The target was a DUF1488 family protein from Lacisediminimonas.

Target sequence: MAIVRIATTEVQVGETVYLFNSAMDADRFQACAATVDVSHCEQAHPPFAKRAAMGSTAVNFTDEATPAEDGGVYFKAIVEGKPVRCQVSLDALETHFQTGEGMRPLDAYQLGRQRIHAVAEQMLRKRPGEQVLIRASDIGGV

Starting binder sequence: GPPLTREEREKLIAIAERAVREAPVWMARFYEENGRAPTERDAAYYIYENYPEALIALNSPRLQRLATRIGLLLYRPLMRRFRRRVRR

Here is the predicted structure of the unmutated complex.
Amino acid sequence: MAIVRIATTEVQVGETVYLFNSAMDADRFQACAATVDVSHCEQAHPPFAKRAAMGSTAVNFTDEATPAEDGGVYFKAIVEGKPVRCQVSLDALETHFQTGEGMRPLDAYQLGRQRIHAVAEQMLRKRPGEQVLIRASDIGGV
Amino acid sequence: GPPLTREEREKLIAIAERAVREAPVWMARFYEENGRAPTERDAAYYIYENYPEALIALNSPRLQRLATRIGLLLYRPLMRRFRRRVRR
């Protein structure tokens, strides 16, 4: 796991930030985490608090995809273990991912899956737990 | 990563030399106290317990990890030799 000293009394290990009352305690925890396992270090050099690192929100996407009422596609993210419904509009699919006439929205979704998930992930990191609607204007690369 | 400075390299060499020099004594003590040969995890704890000021003085998680990895690499053949001796 990566270790980063982000402040005088704060040490990040992986996706967790550990908070200490003094620089000396943070120094000791940092050296411990670099040498042995973090769980031992939490016991030997207890932080007074822990928090998730900024931008460390766990976002994963399932394989589920179903047609939406507007002709777009619903898909699902798991954000910090909780399901969040996401939607890409028909307009977004037609604008950015349809390569031929008659392509079904689900086929366009599957073709653009990586880009659609990247946009959804960015939106979910800004507003965790809010449902996502991706419109044509939300996809970069004009 | 960036190349090591001369000072950083010298600090790492000094820690490694001390760790190798002290290895036979602490492994024998470990065996006497615990009834088993030390593992790499036990060696990592030994490094942490016995060189904390040297590790802290490196002032970088990257260098602290590097120092630990070097120490474990040097300890591996010594622990293997020690294990063969105590099995007899």

All structures and binding outcomes here were predicted by computer, not measured.

## Trial 1: Y45D

Binder Y45, in helix 2, lay against target V36 and H40 and hydrogen-bonded to D37. With Y45D on the binder, predicted affinity decreased relative to the starting design, which remained the running best. The variant could not be placed reliably. Aspartate probably gave up nonpolar packing while bringing a like charge near target D37.

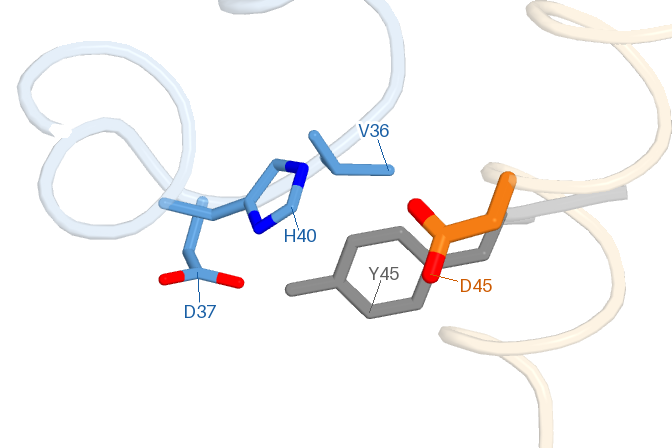
Y45D laid onto the earlier pose, with the old side chain gray, the new one orange and target V36, D37 and H40 blue. The close-ups each come from a single predicted structure, whose polar contacts are dashed; only those that persist from model to model count as bonds in the text.

## Trial 2: Y48E

Binder Y48, also in helix 2, contacted target A31, C32, T35 and H45 and hydrogen-bonded to that histidine. Against the running best, Y48E likely lost on binding. No dependable pose emerged, suggesting that a flexible, charged side chain could not replace the ring and its hydroxyl.

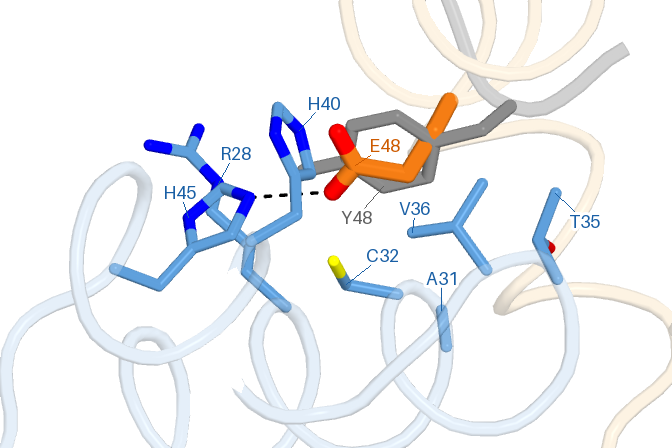
Y48E with target residues including A31, C32, T35 and H45.

## Trial 3: P61I

Binder P61, in helix 4, rested on target I3 and Q30. When the binder carried P61I, its affinity was predicted to fall. Its position on the target became uncertain. Since isoleucine is also nonpolar, proline's compact shape or backbone constraint may have mattered.

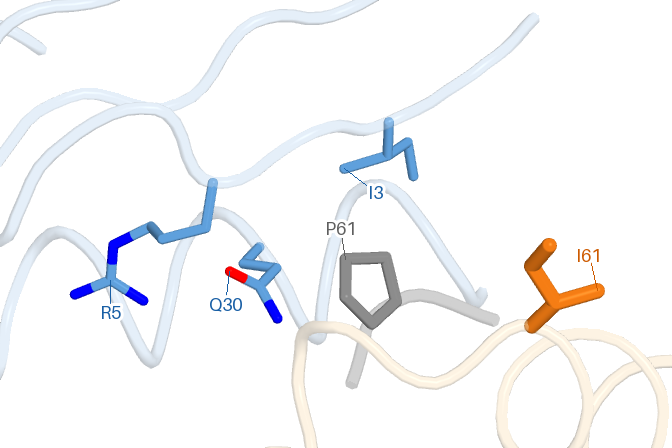
P61I laid onto the earlier pose, with target I3, R5 and Q30.

## Trial 4: T68D

Binder T68, in helix 4, both packed against and hydrogen-bonded to target T35. The prediction for T68D was affinity-reducing. The model found no convincing arrangement of the complex. Aspartate lacks threonine's methyl and hydroxyl groups, so it probably matched T35 poorly.

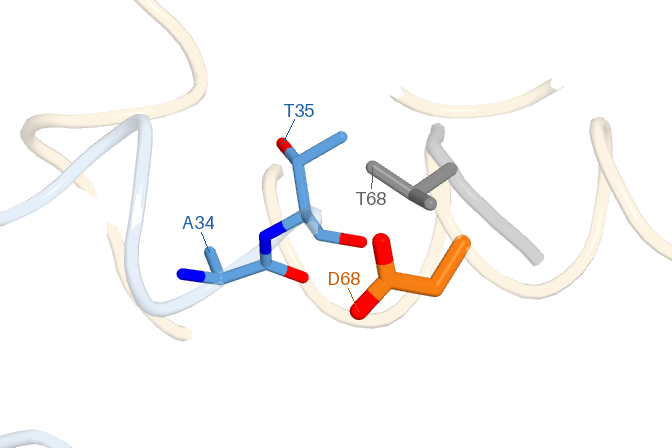
T68D laid onto the earlier pose, with target A34 and T35.

## Trial 5: I13L

Binder I13, in helix 1, had no consistent contact with the target. With I13L, predicted affinity roughly matched the running best, and the mutation was not kept. Leucine made no lasting contact either, and the helix apparently tolerated the similar side chain.

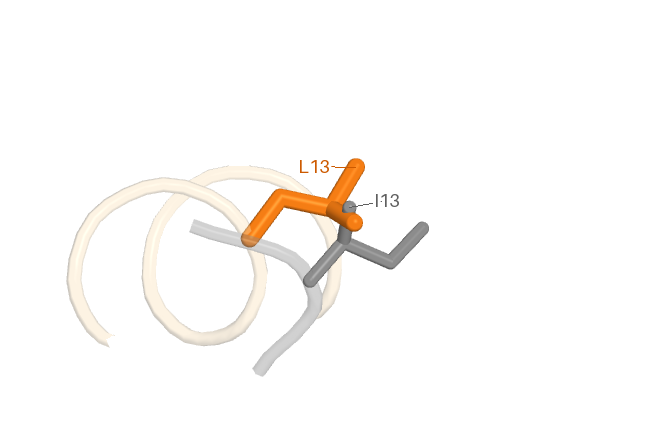
I13L, with no target residue close enough to draw.

## Trial 6: Y45I

This mutation replaced the helix 2 tyrosine that touched target V36 and H40 and hydrogen-bonded to D37. Y45I likely won on binding by a wide margin and became the running best. Isoleucine kept the V36 and H40 packing without the D37 bond, while binder Y48 gained a hydrogen bond to the backbone of target R28. Read alongside Y45D, this suggested that the site favored nonpolar packing, and that a smaller hydrophobic group let helix 2 settle better.

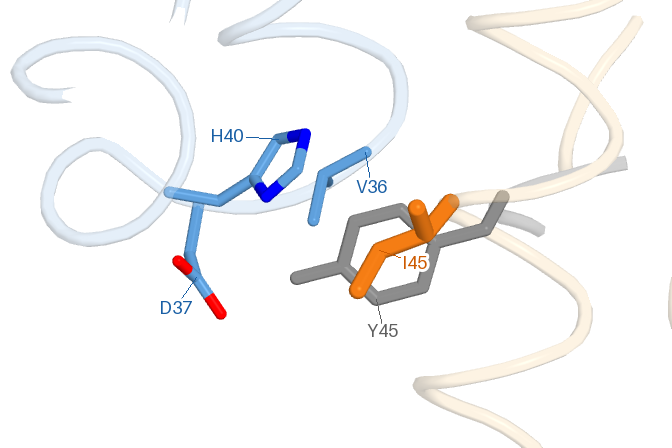
Y45I with target V36, D37 and H40.

## Trial 7: P61R

Arginine replaced the helix 4 proline that sat against target I3 and Q30. With the binder carrying P61R, affinity was expected to fall sharply. No trustworthy pose remained. As with isoleucine, losing the compact, rigid ring was a plausible cause, perhaps compounded by positive charge near target R5.

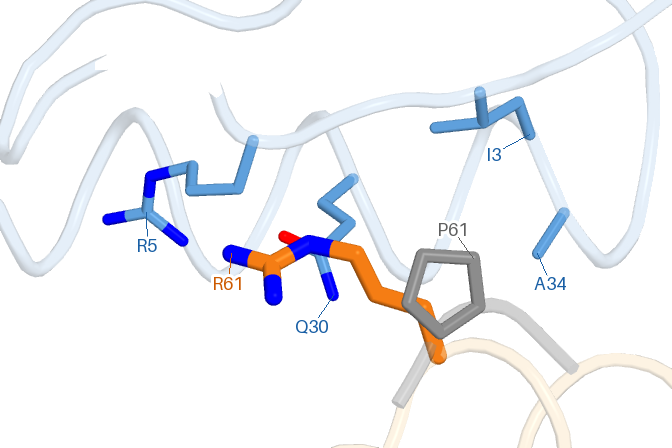
P61R laid onto the earlier pose, with target I3, R5, Q30 and A34.

## Trial 8: L12A

Binder L12, in helix 1, made no regular target contact. L12A was computed to be affinity-enhancing and was carried forward with Y45I. Alanine did not engage the target either, so the contacts did not explain the gain.

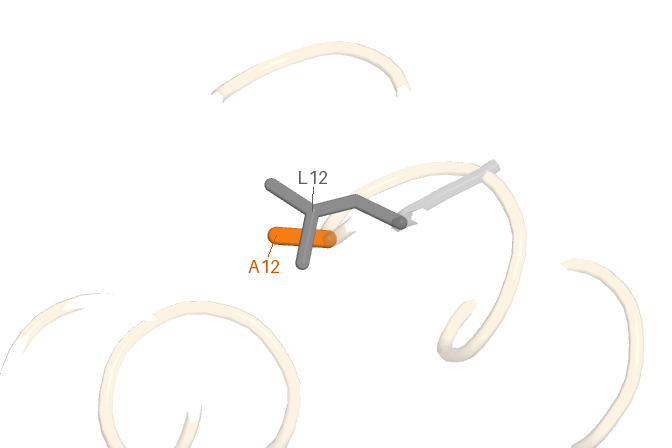
L12A, with no target residue near enough to show.

## Trial 9: A44V and R65V

Binder A44, in helix 2, grazed target T35 and V36. Binder R65, in helix 4, lay against target I3 and hydrogen-bonded to the M1 backbone. With A44V and R65V, modelled affinity decreased greatly relative to the running best. The binder had no well-defined placement. Crowding at 44 or loss of arginine's reach at 65 could have been responsible, but neither mutation was tried alone.

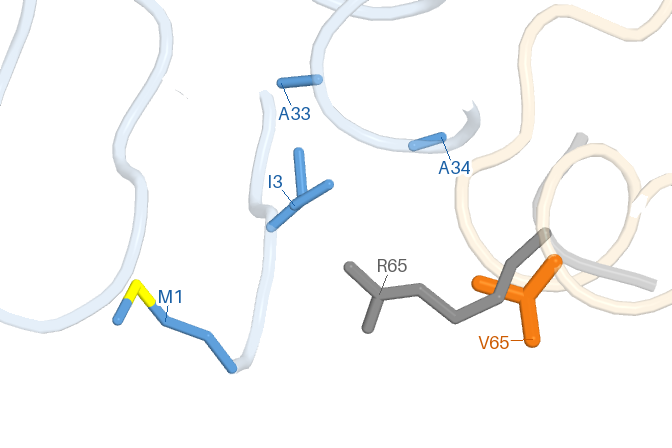
R65V laid onto the earlier pose, with target M1, I3, A33 and A34.

## Trial 10: A28E and I47F

Binder A28, in helix 1, had no persistent target contact, while I47, in helix 2, touched target T35. Against the running best, A28E with I47F likely won on binding, and both were kept. Binder E28 found no steady partner, and F47 still met T35. The larger ring may have packed better, or glutamate may have suited the binder's surface, but their effects could not be separated.

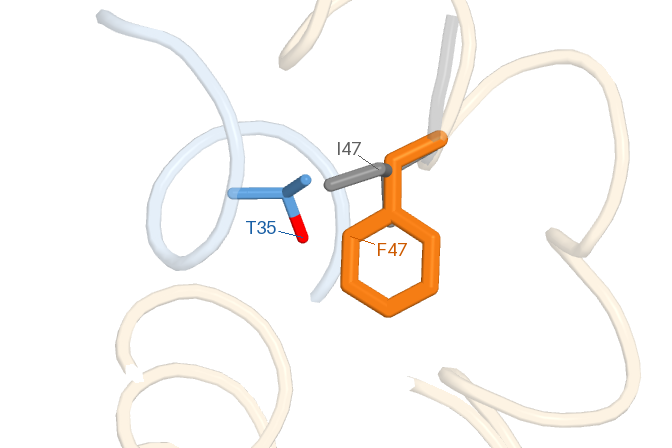
I47F beside target T35, with the old binder laid onto the new pose.

## Trial 11: E40L

Binder E40 sat in helix 2 without a stable target contact. When the binder carried E40L, its affinity was predicted to fall. Leucine formed no such contact either, leaving the loss unexplained by the interface.

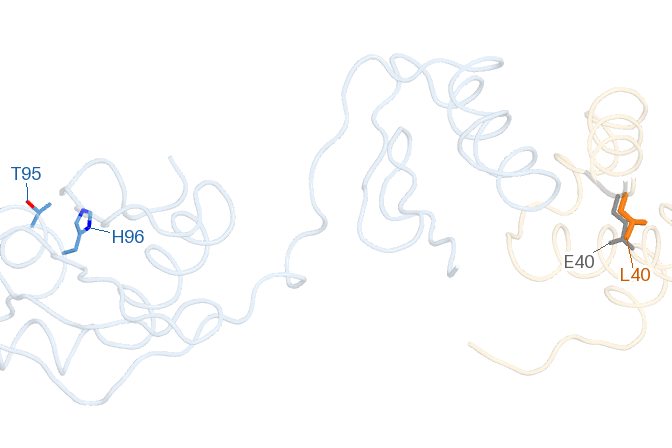
E40L with target T95 and H96.

## Trial 12: E32R

Binder E32, in helix 1, did not consistently touch the target. E32R was predicted to be about affinity-neutral and was not retained. Arginine gained no regular partner, suggesting that charge here mattered little.

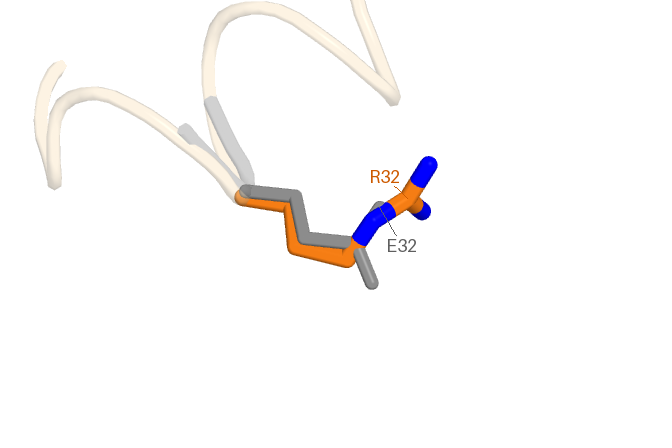
E32R, with the old binder laid onto the new pose and no target residue within drawing range.

## Trial 13: G1S and A54K

Neither binder G1, in the N-terminal loop, nor A54, in helix 3, held a target contact. With G1S and A54K, computed affinity dropped far below the running best. The new residues also lacked steady contacts, so the interface offered no explanation, and neither mutation could be singled out.

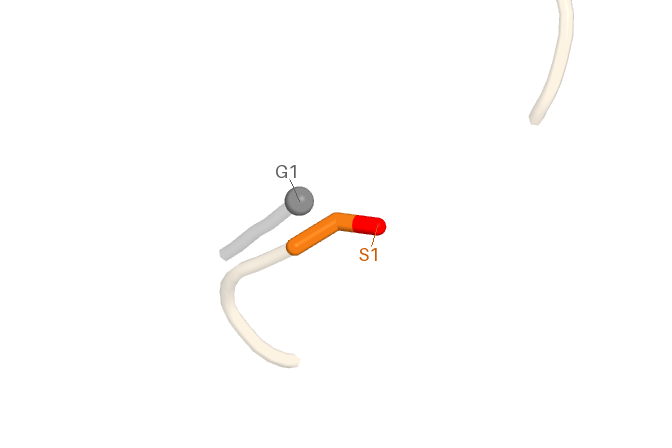
G1S, with no target residue close enough to appear.

## Trial 14: E40K and P61S

Binder E40, in helix 2, had no regular target partner, whereas P61, in helix 4, met target I3 and Q30. Against the running best, E40K with P61S likely lost heavily on binding. The complex could not be modelled with confidence. Proline's loss again seemed a plausible cause, but replacing E40 had also hurt before, so either mutation could have contributed.

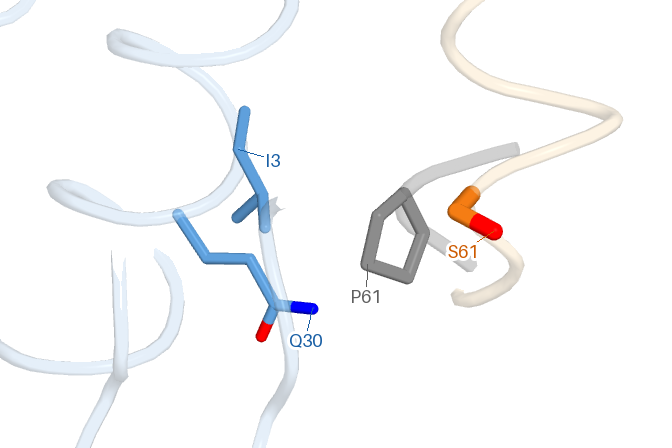
P61S with target I3 and Q30.

## Trial 15: T68I

Isoleucine replaced the helix 4 threonine that touched and hydrogen-bonded to target T35. With the binder carrying T68I, affinity was expected to fall. I68 kept the packing but not the bond. Binder F47 also lost contact with T35, and binder Q64 lost its hydrogen bond to target Q30. Together with T68D, this pointed to a preference for a small, neutral side chain with a hydroxyl.

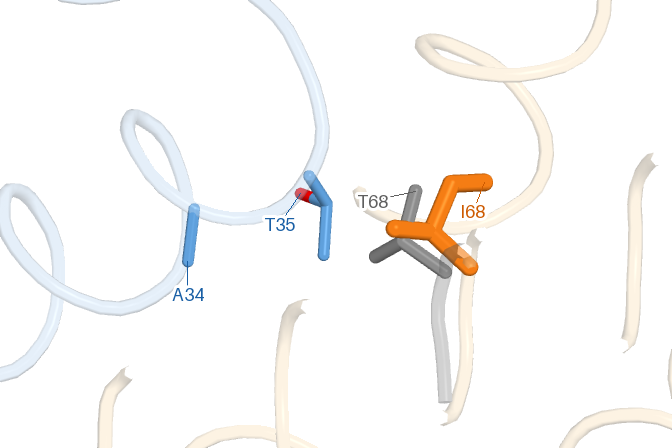
T68I with target A34 and T35.

## Trial 16: Y48F

Binder Y48, in helix 2, covered target A31, C32, T35 and H45 and hydrogen-bonded to H45 and the R28 backbone. The prediction for Y48F was strongly affinity-reducing. Phenylalanine retained the packing and also touched R28, but both hydrogen bonds disappeared, as did the one from binder Q64 to target Q30. With Y48E, this suggested that the site needed the ring and hydroxyl together.

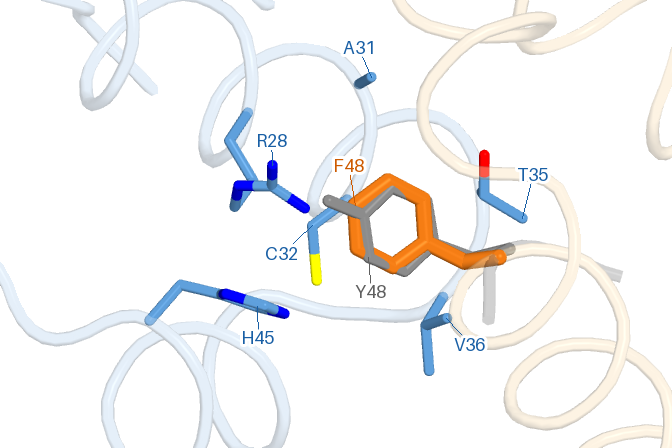
Y48F with target R28, A31, C32, T35, V36 and H45.

## The overall best design

The best design carried L12A, A28E, Y45I and I47F and was predicted to bind far better than the start, with a confidently modelled interface.

Final binder sequence: GPPLTREEREKAIAIAERAVREAPVWMERFYEENGRAPTERDAAIYFYENYPEALIALNSPRLQRLATRIGLLLYRPLMRRFRRRVRR

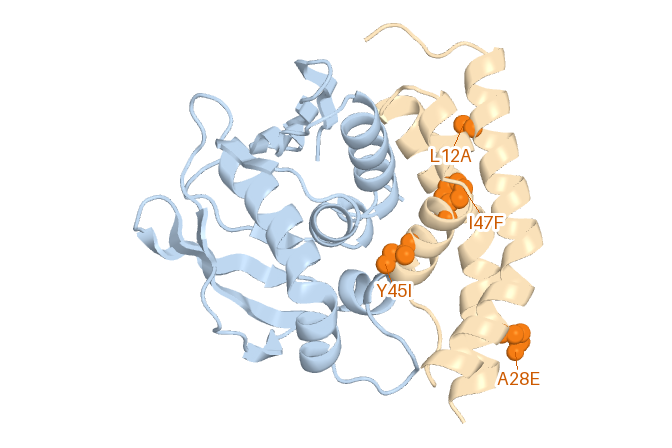
The whole final complex, with the target pale blue, the binder pale orange and side chains that differ from the start as orange spheres.

The predictions favored a binder that set helices 2 and 4 against the target's helical surface from D27 to H40. The clearest preferences were a compact hydrophobic isoleucine at binder position 45 against target V36 and H40, tyrosine at 48 bonding to target H45 and the R28 backbone, proline at 61 against target I3 and Q30, and threonine at 68 bonding to target T35. Phenylalanine at 47 was favored in combination with E28, and alanine at 12 helped for reasons the contacts did not show.

Around these, binder R41 formed a salt bridge with target D37, binder E49 and Q64 hydrogen-bonded to target H40 and Q30 respectively, and binder I56 lay against target D27 and R28. None of these binder positions was varied. Binder A44 touched target V36, and binder R65 reached target M1, I3 and A34.

The predictions argued against acidic residues at binder positions 45, 48 and 68, removing the hydroxyl at 48 or 68, and replacing P61. They also disfavored E40L, A44V paired with R65V, and G1S paired with A54K, so even positions without steady target contacts were not always free to change.